User: A tryptophan on a helix of the target, a DUF4157 domain-containing protein from Eikenella, lies against two helices of a 79-residue minibinder. What can edits do around this site?

Target: MPPRSRPLTPAETKLARSVFGSGLRYERIRLHGGAWWLLTRNIAIAPFGHVYFPANRFCPDFAKRPLIERAWLVHELTHVWQHQNGFPVWLGGSLQALRLGYLKNRAYRLPMLDTVPHLNRLNMEQQAEIFALYYRAAICHDPAATPYLPQLQRLLQPFFANPKSRELWPKWL

Starting binder: MSSRRERRRRREFEKNRRQLVEAFRANGASPELIRWVENLDASETVREGLGSPNETISSVASQFIAFYPDLEEEEKEED

Folding the sequences together gives this model.
């Protein structure tokens, strides 16, 4: 059997374009599945512009999957965007592993969005959660997400204006 | 004979490794962890780290997987 490594499908690319627009070089992105070493952690990683999913969560086309899995793809593609925009995702992930260990779920926890003055005041994982929540609210009309759409649009406005701006980097590793 | 692409990837890896060592020192990493990061220079070291019970080591190894794409093929063959 060939390795489970593939580019984005056309449907996945369309999905990603609905969120990231011109902010990604979609043809450079590969998704990897069958990563046995990720199974026990039930997580995906995207350290250098490609996404690695645990074998039991990888699928032929995430665009055909339920909302949660589609939003998960958006979350991981945010790390691809961060990498393509020059942010050292691999270093941020490594430092989180050193600092937080068993508390790593705290890295994903969003503050009240009205209290956040700019996207760059969120860490790299919180940024990915913002993009995933935006996808759910703006694209999928998920009732659990739609109440936050005004705040999400405000936070993402600098991204929509210039998705390659270095000012979008998290201010801290 | 290595390609230009291979040499560039190796230089990027070595730069990233030095940056990681510096960051880990600044953040209180143990001497043992520092030594492990300093010796990240082969796919075998990354592969061994992926199986480590140390969560920091396995996470760092996971971050560097992109420099050693053949690891997934090697891991499948060992099943």
């Amino acid at each position: 059997m060939p390795p489970r490594s593939r580019p984005l499908t056309p449907a996945e690319t369309k999905l990603a374009r609905s969120v990231f627009g011109s902010g990604l070089r979609y043809e450079r992105i590969r998704l990897h599945g069958g990563a046995w070493w990720l199974l026990t952690r039930n997580i995906a990683i995207a350290p250098f512009g490609h996404v690695y999913f645990p074998a039991n969560r990888f699928c032929p086309d995430f665009a055909k999957r339920p909302l949660i899995e589609r939003a998960w793809l958006v979350h991981e593609l945010t790390h691809v965007w961060q990498h393509q925009n020059g942010f050292p995702v691999w270093l941020g992930g490594s430092l989180q592993a050193l600092r937080l260990g068993y508390l790593k779920n705290r890295a994903y926890r969003l503050p009240m969005l009205d209290t956040v003055p700019h996207l760059n005041r969120l860490n790299m994982e919180q940024q990915a959660e913002i993009f995933a929540l935006y996808y759910r609210a703006a694209i999928c009309h998920d009732p659990a997400a739609t109440p936050y759409l005004p705040q999400l649009q405000r936070l993402l406005q600098p991204f929509f204006a210039n998705p390659k701006s270095r000012e979008l980097w998290p201010k801290w590793l | 004979m290595s390609s230009r692409r291979e040499r560039r990837r190796r230089r990027e890896f070595e730069k990233n490794r030095r940056q990681l060592v510096e960051a880990f020192r600044a953040n209180g990493a143990s001497p043992e962890l520092i030594r492990w990061v300093e010796n990240l220079d082969a796919s075998e070291t990354v592969r061994e780290g992926l199986g480590s019970p140390n969560e920091t080591i396995s996470s760092v190894a996971s971050q560097f997987i992109a420099f050693y794409p053949d690891l997934e093929e090697e891991e499948k063959e060992e099943d």

Expert: That is Trp90; the site also includes the target's Trp37, Phe48 and Leu98. All structures and binding effects here are computed, not measured. Edited residues are the binder's, and the residues they touch are the target's. The baseline is the best design so far.

User: Take N16Y+Q63W+A66I. Asn16 in helix 1 touches Trp90; in helix 4, Gln63 meets Pro47 and Trp90, and Ala66 meets Phe48.

Expert: This step is predicted to be severely damaging. No reliable pose emerges, perhaps because three larger side chains crowd the interface.

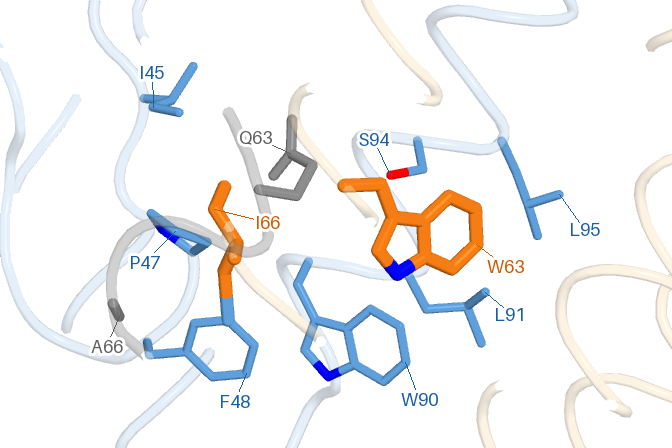
Q63W and A66I near target Phe48 and Trp90, with old side chains gray, new ones orange and target residues blue. Each close-up shows one of several predicted models, with close polar atoms joined by dashes; the text counts only contacts that most of the models share.

User: What about L50V+F64A? Leu50 in helix 3 rests against Trp37, and Phe64 in helix 4 against Trp90.

Expert: Binding is predicted to weaken greatly, leaving the pose uncertain. Both edits remove hydrophobic surface, probably loosening the packing against the tryptophans.

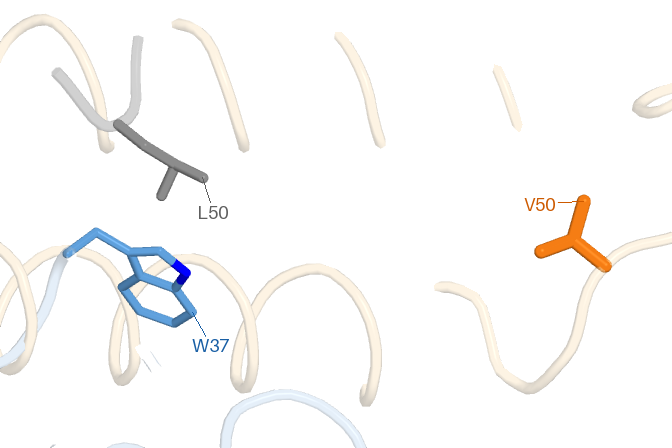
L50V beside target Trp37, overlaid on the earlier pose.

User: And Q63I+P69I? Gln63 touches Pro47 and Trp90, while Pro69, also in helix 4, has no steady partner.

Expert: The pair is predicted to be advantageous and becomes the baseline. In a shifted pose, Ile63 adds Phe48 and Ser94 to its contacts, and Ile69 reaches Trp37. Isoleucine plausibly suits these aromatic surroundings, and removing proline may steady the helix.

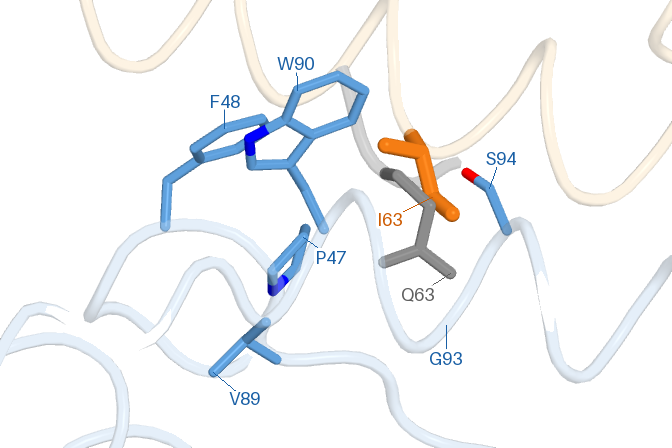
Q63I among target Pro47, Phe48, Trp90 and Ser94.

User: Next is V60F+I69M, in helix 4. Val60 grazes Ser94, and Ile69 lies on Trp37.

Expert: A large loss of binding is predicted. Phe60 reaches Ser94, Ala97 and Leu98, and Met69 keeps Trp37, but the pose shifts and binder Thr56 loses its hydrogen bond to Ala97. The new ring may push the helix aside.

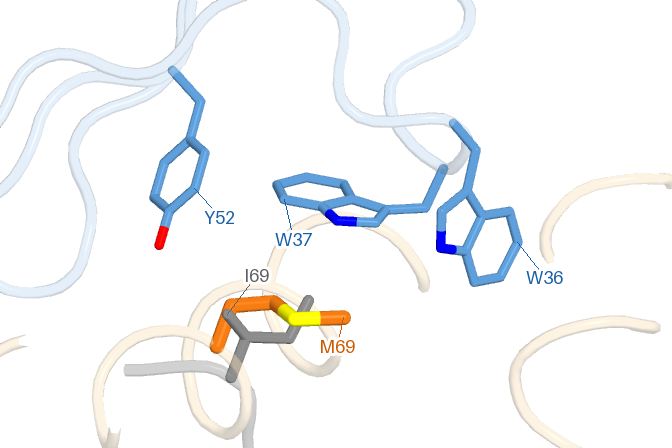
I69M near target Trp36, Trp37 and Tyr52.

User: How about N16R+T56I+I57V? Asn16 touches Trp90. In helix 4, Thr56 contacts Ala97 and Leu98 and hydrogen-bonds to Ala97's backbone; Ile57 has no lasting contact.

Expert: These edits are predicted to strengthen binding and are carried into the baseline. Arg16 spans Phe48 and Trp90, Ile56 keeps only Leu98, and Val57 stays clear. Binder Ser59 gains a hydrogen bond to target Arg41, and binder Ala66 now meets target Pro47 and Tyr52. Arginine's cationic group may suit the aromatic rings, though no edit is isolated.

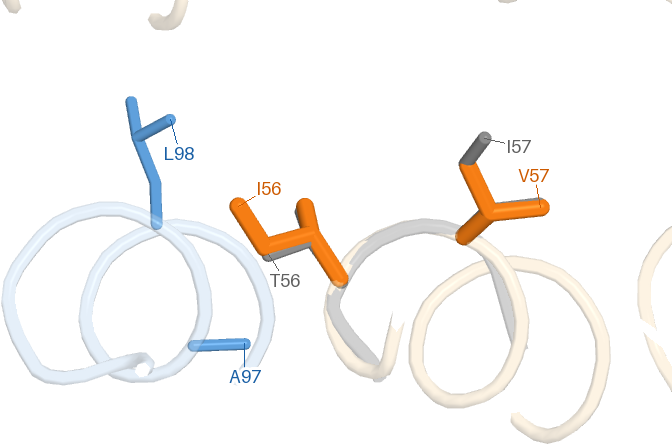
T56I and I57V near target Ala97 and Leu98.

User: Then N27D+S58Q+S62M? Asn27 in helix 1 touches Leu95 and hydrogen-bonds to Arg99. In helix 4, Ser58 brushes Arg41 and Ser62 hydrogen-bonds to it.

Expert: The combination is predicted to be tolerated, without gain, so the baseline stands. Asp27 forms a salt bridge with Arg99, Gln58 remains peripheral, and Met62 trades its hydrogen bond for packing against Trp37, Leu38 and Arg41. Gains and losses may cancel.

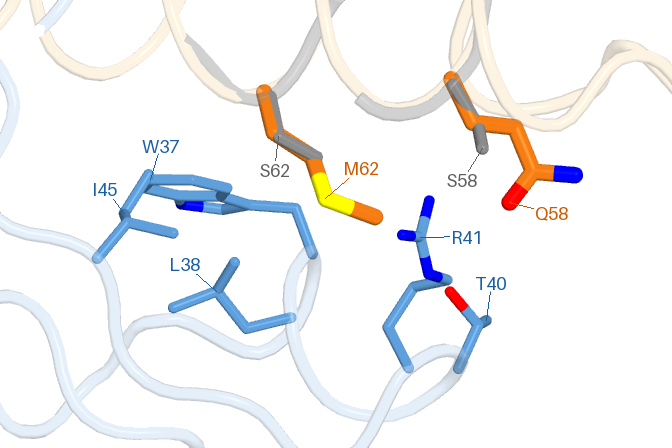
S62M and S58Q near target Trp37, Leu38 and Arg41.

User: What of R16I+I56F+F67S? Arg16 covers Phe48 and Trp90, Ile56 touches Leu98, and Phe67 in helix 4 meets Phe48.

Expert: They are predicted to be highly damaging, with no dependable pose. Stripping Phe48 of two large partners is one possible cause.

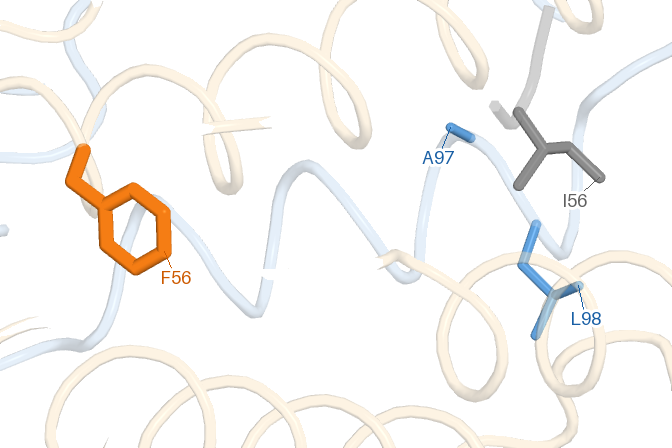
I56F near target Ala97 and Leu98, overlaid on the earlier pose.

User: Consider I63Q+D70S. Ile63 contacts Pro47, Phe48, Trp90 and Ser94. Asp70 in helix 4 touches His50 and hydrogen-bonds to Tyr52.

Expert: This is predicted to weaken binding. Gln63 retains only Pro47, and Ser70 touches Phe48 instead of His50 and Tyr52. Lost hydrophobic packing and the lost hydrogen bond could both contribute.

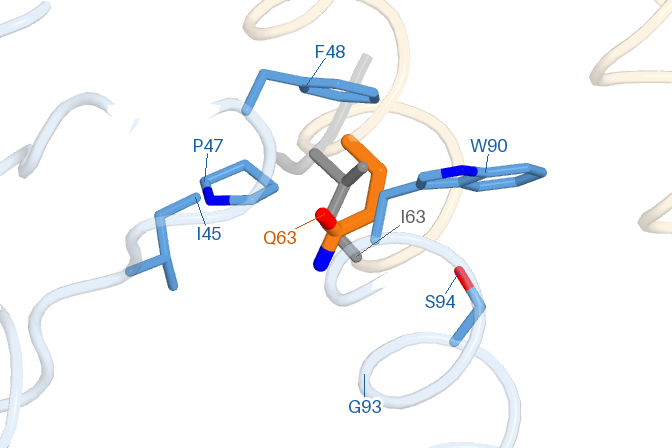
I63Q near target Pro47, Phe48 and Trp90.

User: And S59E+I65M+A66Y, all in helix 4? Ser59 hydrogen-bonds to Arg41, Ile65 touches Trp37, and Ala66 sits against Pro47 and Tyr52.

Expert: Predicted binding weakens sharply. The pose shifts; Met65 keeps Trp37, but neither Glu59 nor Tyr66 finds a steady partner, and binder Ile63 and Phe67 leave target Phe48. Tyrosine may not fit where alanine does.

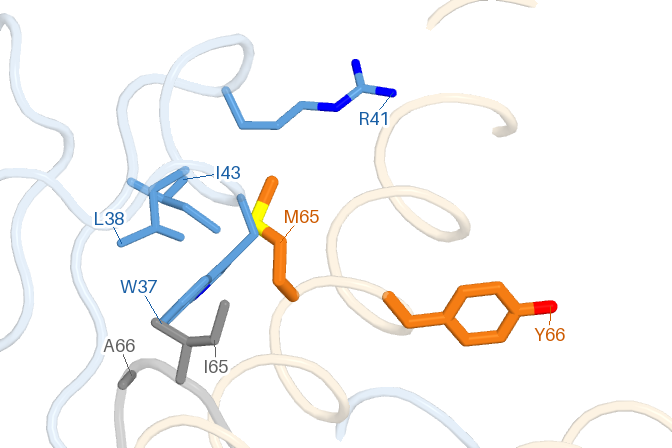
A66Y and I65M near target Trp37 and Arg41, with the old binder overlaid on the new pose.

User: What about L33P+S62N? Leu33 in helix 2 skims Leu98, and Ser62 hydrogen-bonds to Arg41.

Expert: The step is predicted to be very damaging. Pro33 grazes Tyr102, Asn62 meets Trp37, and target Arg41 loses both serine hydrogen bonds. Since the earlier Met62 variant tolerates losing one, proline disrupting helix 2 is a plausible factor.

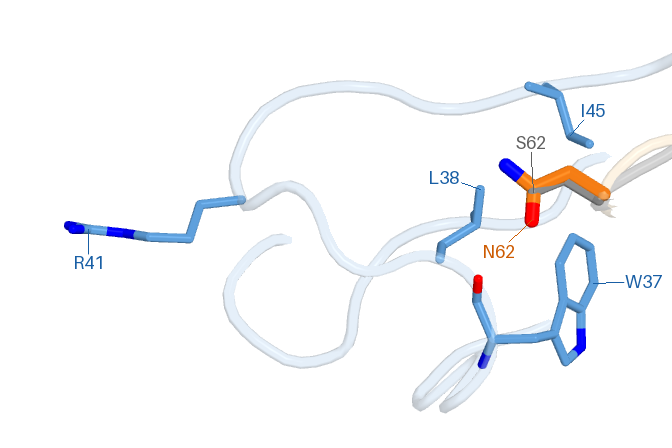
S62N near target Trp37 and Arg41.

User: Next, I56T+F64E+A66M. Ile56 touches Leu98, Phe64 lightly touches Trp90, and Ala66 meets Pro47 and Tyr52.

Expert: Much weaker binding is predicted, and no trustworthy pose remains. Earlier baselines accommodate Thr56, so suspicion falls on the charge replacing a hydrophobic ring at 64 or the bulk at 66.

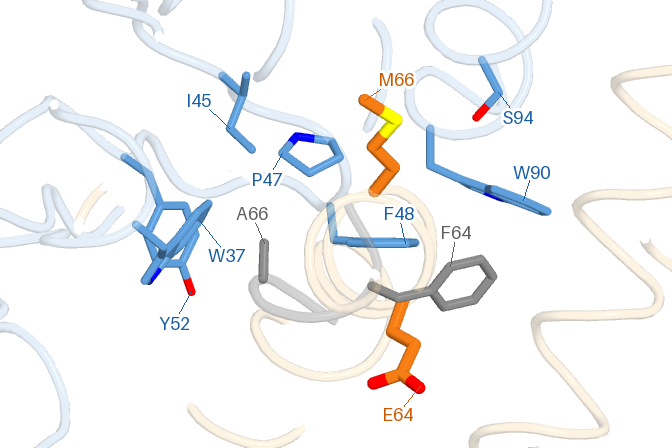
A66M and F64E near target Pro47, Tyr52 and Trp90, overlaid on the earlier pose.

User: How does R16K+N27Q+E55L fare? Arg16 contacts Phe48 and Trp90, Asn27 contacts Leu95 and Arg99, and Glu55 in helix 4 forms a salt bridge with Lys104.

Expert: It is predicted to be tolerated, leaving the baseline unchanged. Lys16 keeps both rings, Gln27 only brushes Leu95, Leu98 and Arg99, and Leu55 grazes Arg41. Lysine seems to substitute for arginine, and the lost polar links appear dispensable.

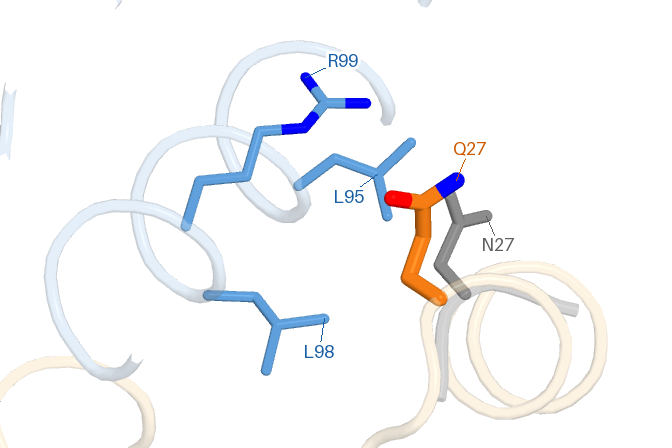
N27Q near target Leu95, Leu98 and Arg99.

User: And R16L+A66V? Arg16 lies on Phe48 and Trp90, Ala66 on Pro47 and Tyr52.

Expert: This pair is predicted to weaken binding drastically, with no convincing pose. Losing the long cation or adding a branched side chain in a tight space could explain it.

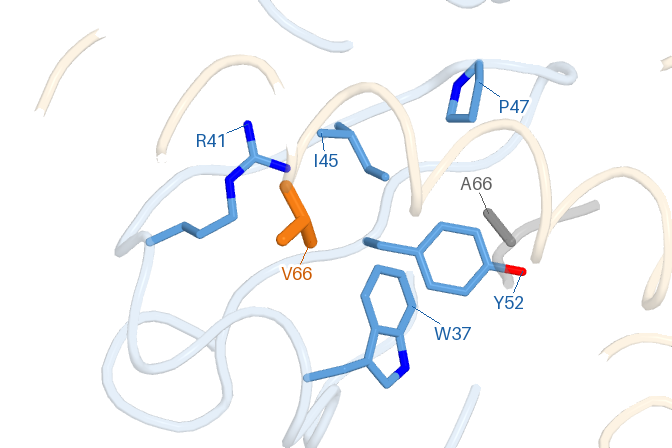
A66V near target Pro47 and Tyr52, overlaid on the earlier pose.

User: Take N27S+L33E+I63S. Asn27 meets Leu95 and Arg99, Leu33 skims Leu98, and Ile63 contacts Pro47, Phe48, Trp90 and Ser94.

Expert: The predicted effect is strongly damaging. All three new residues touch their partners only faintly, and the hydrogen bond to Arg99 disappears. Serine probably underfills the space at 63, while Glu33 may unsettle the binder's fold.

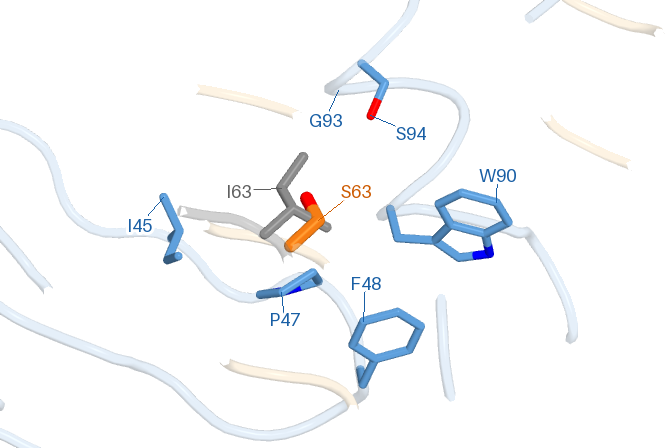
I63S among target Pro47, Phe48, Trp90 and Ser94.

User: What about L50F+E73D? Leu50 touches Trp37, and Glu73 in helix 4 hydrogen-bonds to Ser5.

Expert: Binding is predicted to weaken substantially. Phe50 spreads over Trp36, Trp37 and Leu39, but the shorter Asp73 loses Ser5, and binder Ser59 releases target Arg41. The contacts do not clearly explain so large a drop.

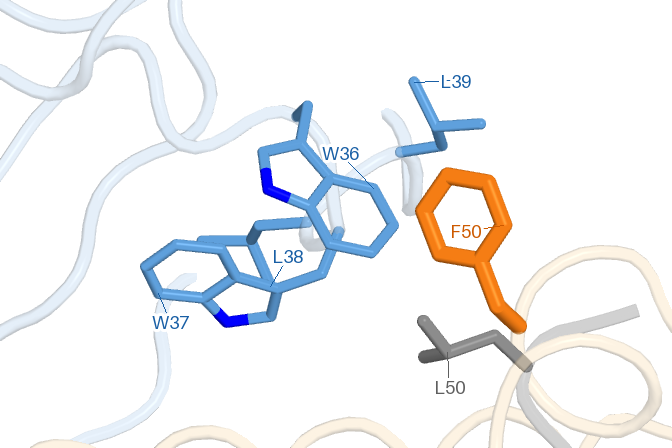
L50F near target Trp36, Trp37 and Leu39.

User: And V60I+I63M+F67L? Val60 grazes Ser94, Ile63 contacts Pro47, Phe48, Trp90 and Ser94, and Phe67 meets Phe48.

Expert: These are predicted to be tolerated, about level with the baseline, which stays. Ile60 still grazes Ser94, Met63 keeps all but Ser94, and Leu67 holds Phe48. Preserving hydrophobic character probably preserves the packing.

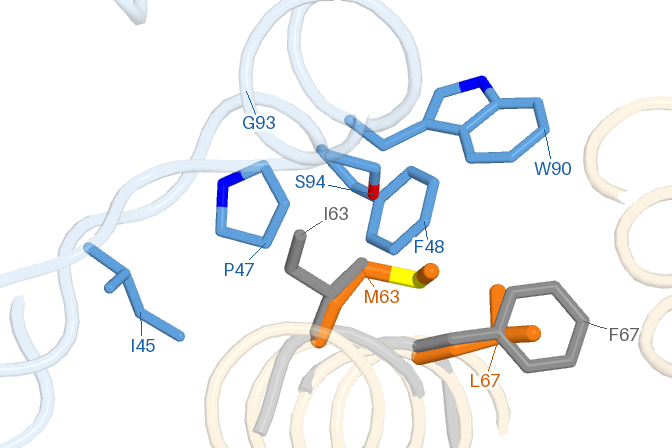
I63M and F67L near target Pro47, Phe48 and Trp90.

User: Which design is best overall?

Expert: The one carrying N16R+T56I+I57V+Q63I+P69I. It has a confidently modelled interface and is predicted to bind far better than the start.

Final binder: MSSRRERRRRREFEKRRRQLVEAFRANGASPELIRWVENLDASETVREGLGSPNEIVSSVASIFIAFYIDLEEEEKEED

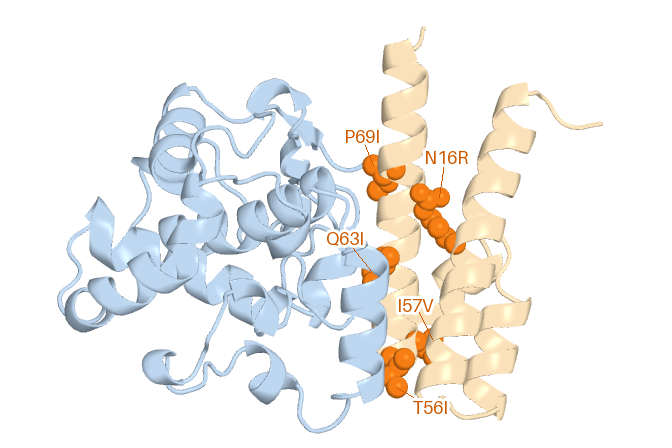
The final complex, target pale blue and binder pale orange, with side chains changed from the start as orange spheres.

User: So what does this target want?

Expert: The predictions favor hydrophobic packing around its aromatic residues, though grouped edits leave individual roles inferred. Against target Phe48 and Trp90, they favor isoleucine or methionine at binder position 63 and arginine or lysine at 16, with phenylalanine or leucine at 67 beside Phe48. Binder Leu50, Ile65 and Ile69 cover target Trp37, while binder Phe24 and Ile56 meet target Leu98. Binder Ser59, Asp70 and Glu73 add hydrogen bonds to target Arg41, Tyr52 and Ser5; positions 27 and 55 are more forgiving.

The predictions also favor keeping binder Ala66 small and retaining binder Leu33, Leu50 and Phe64. They argue against hydrophobic replacements at 16, phenylalanine at 56 or 60, and polar side chains or tryptophan at 63.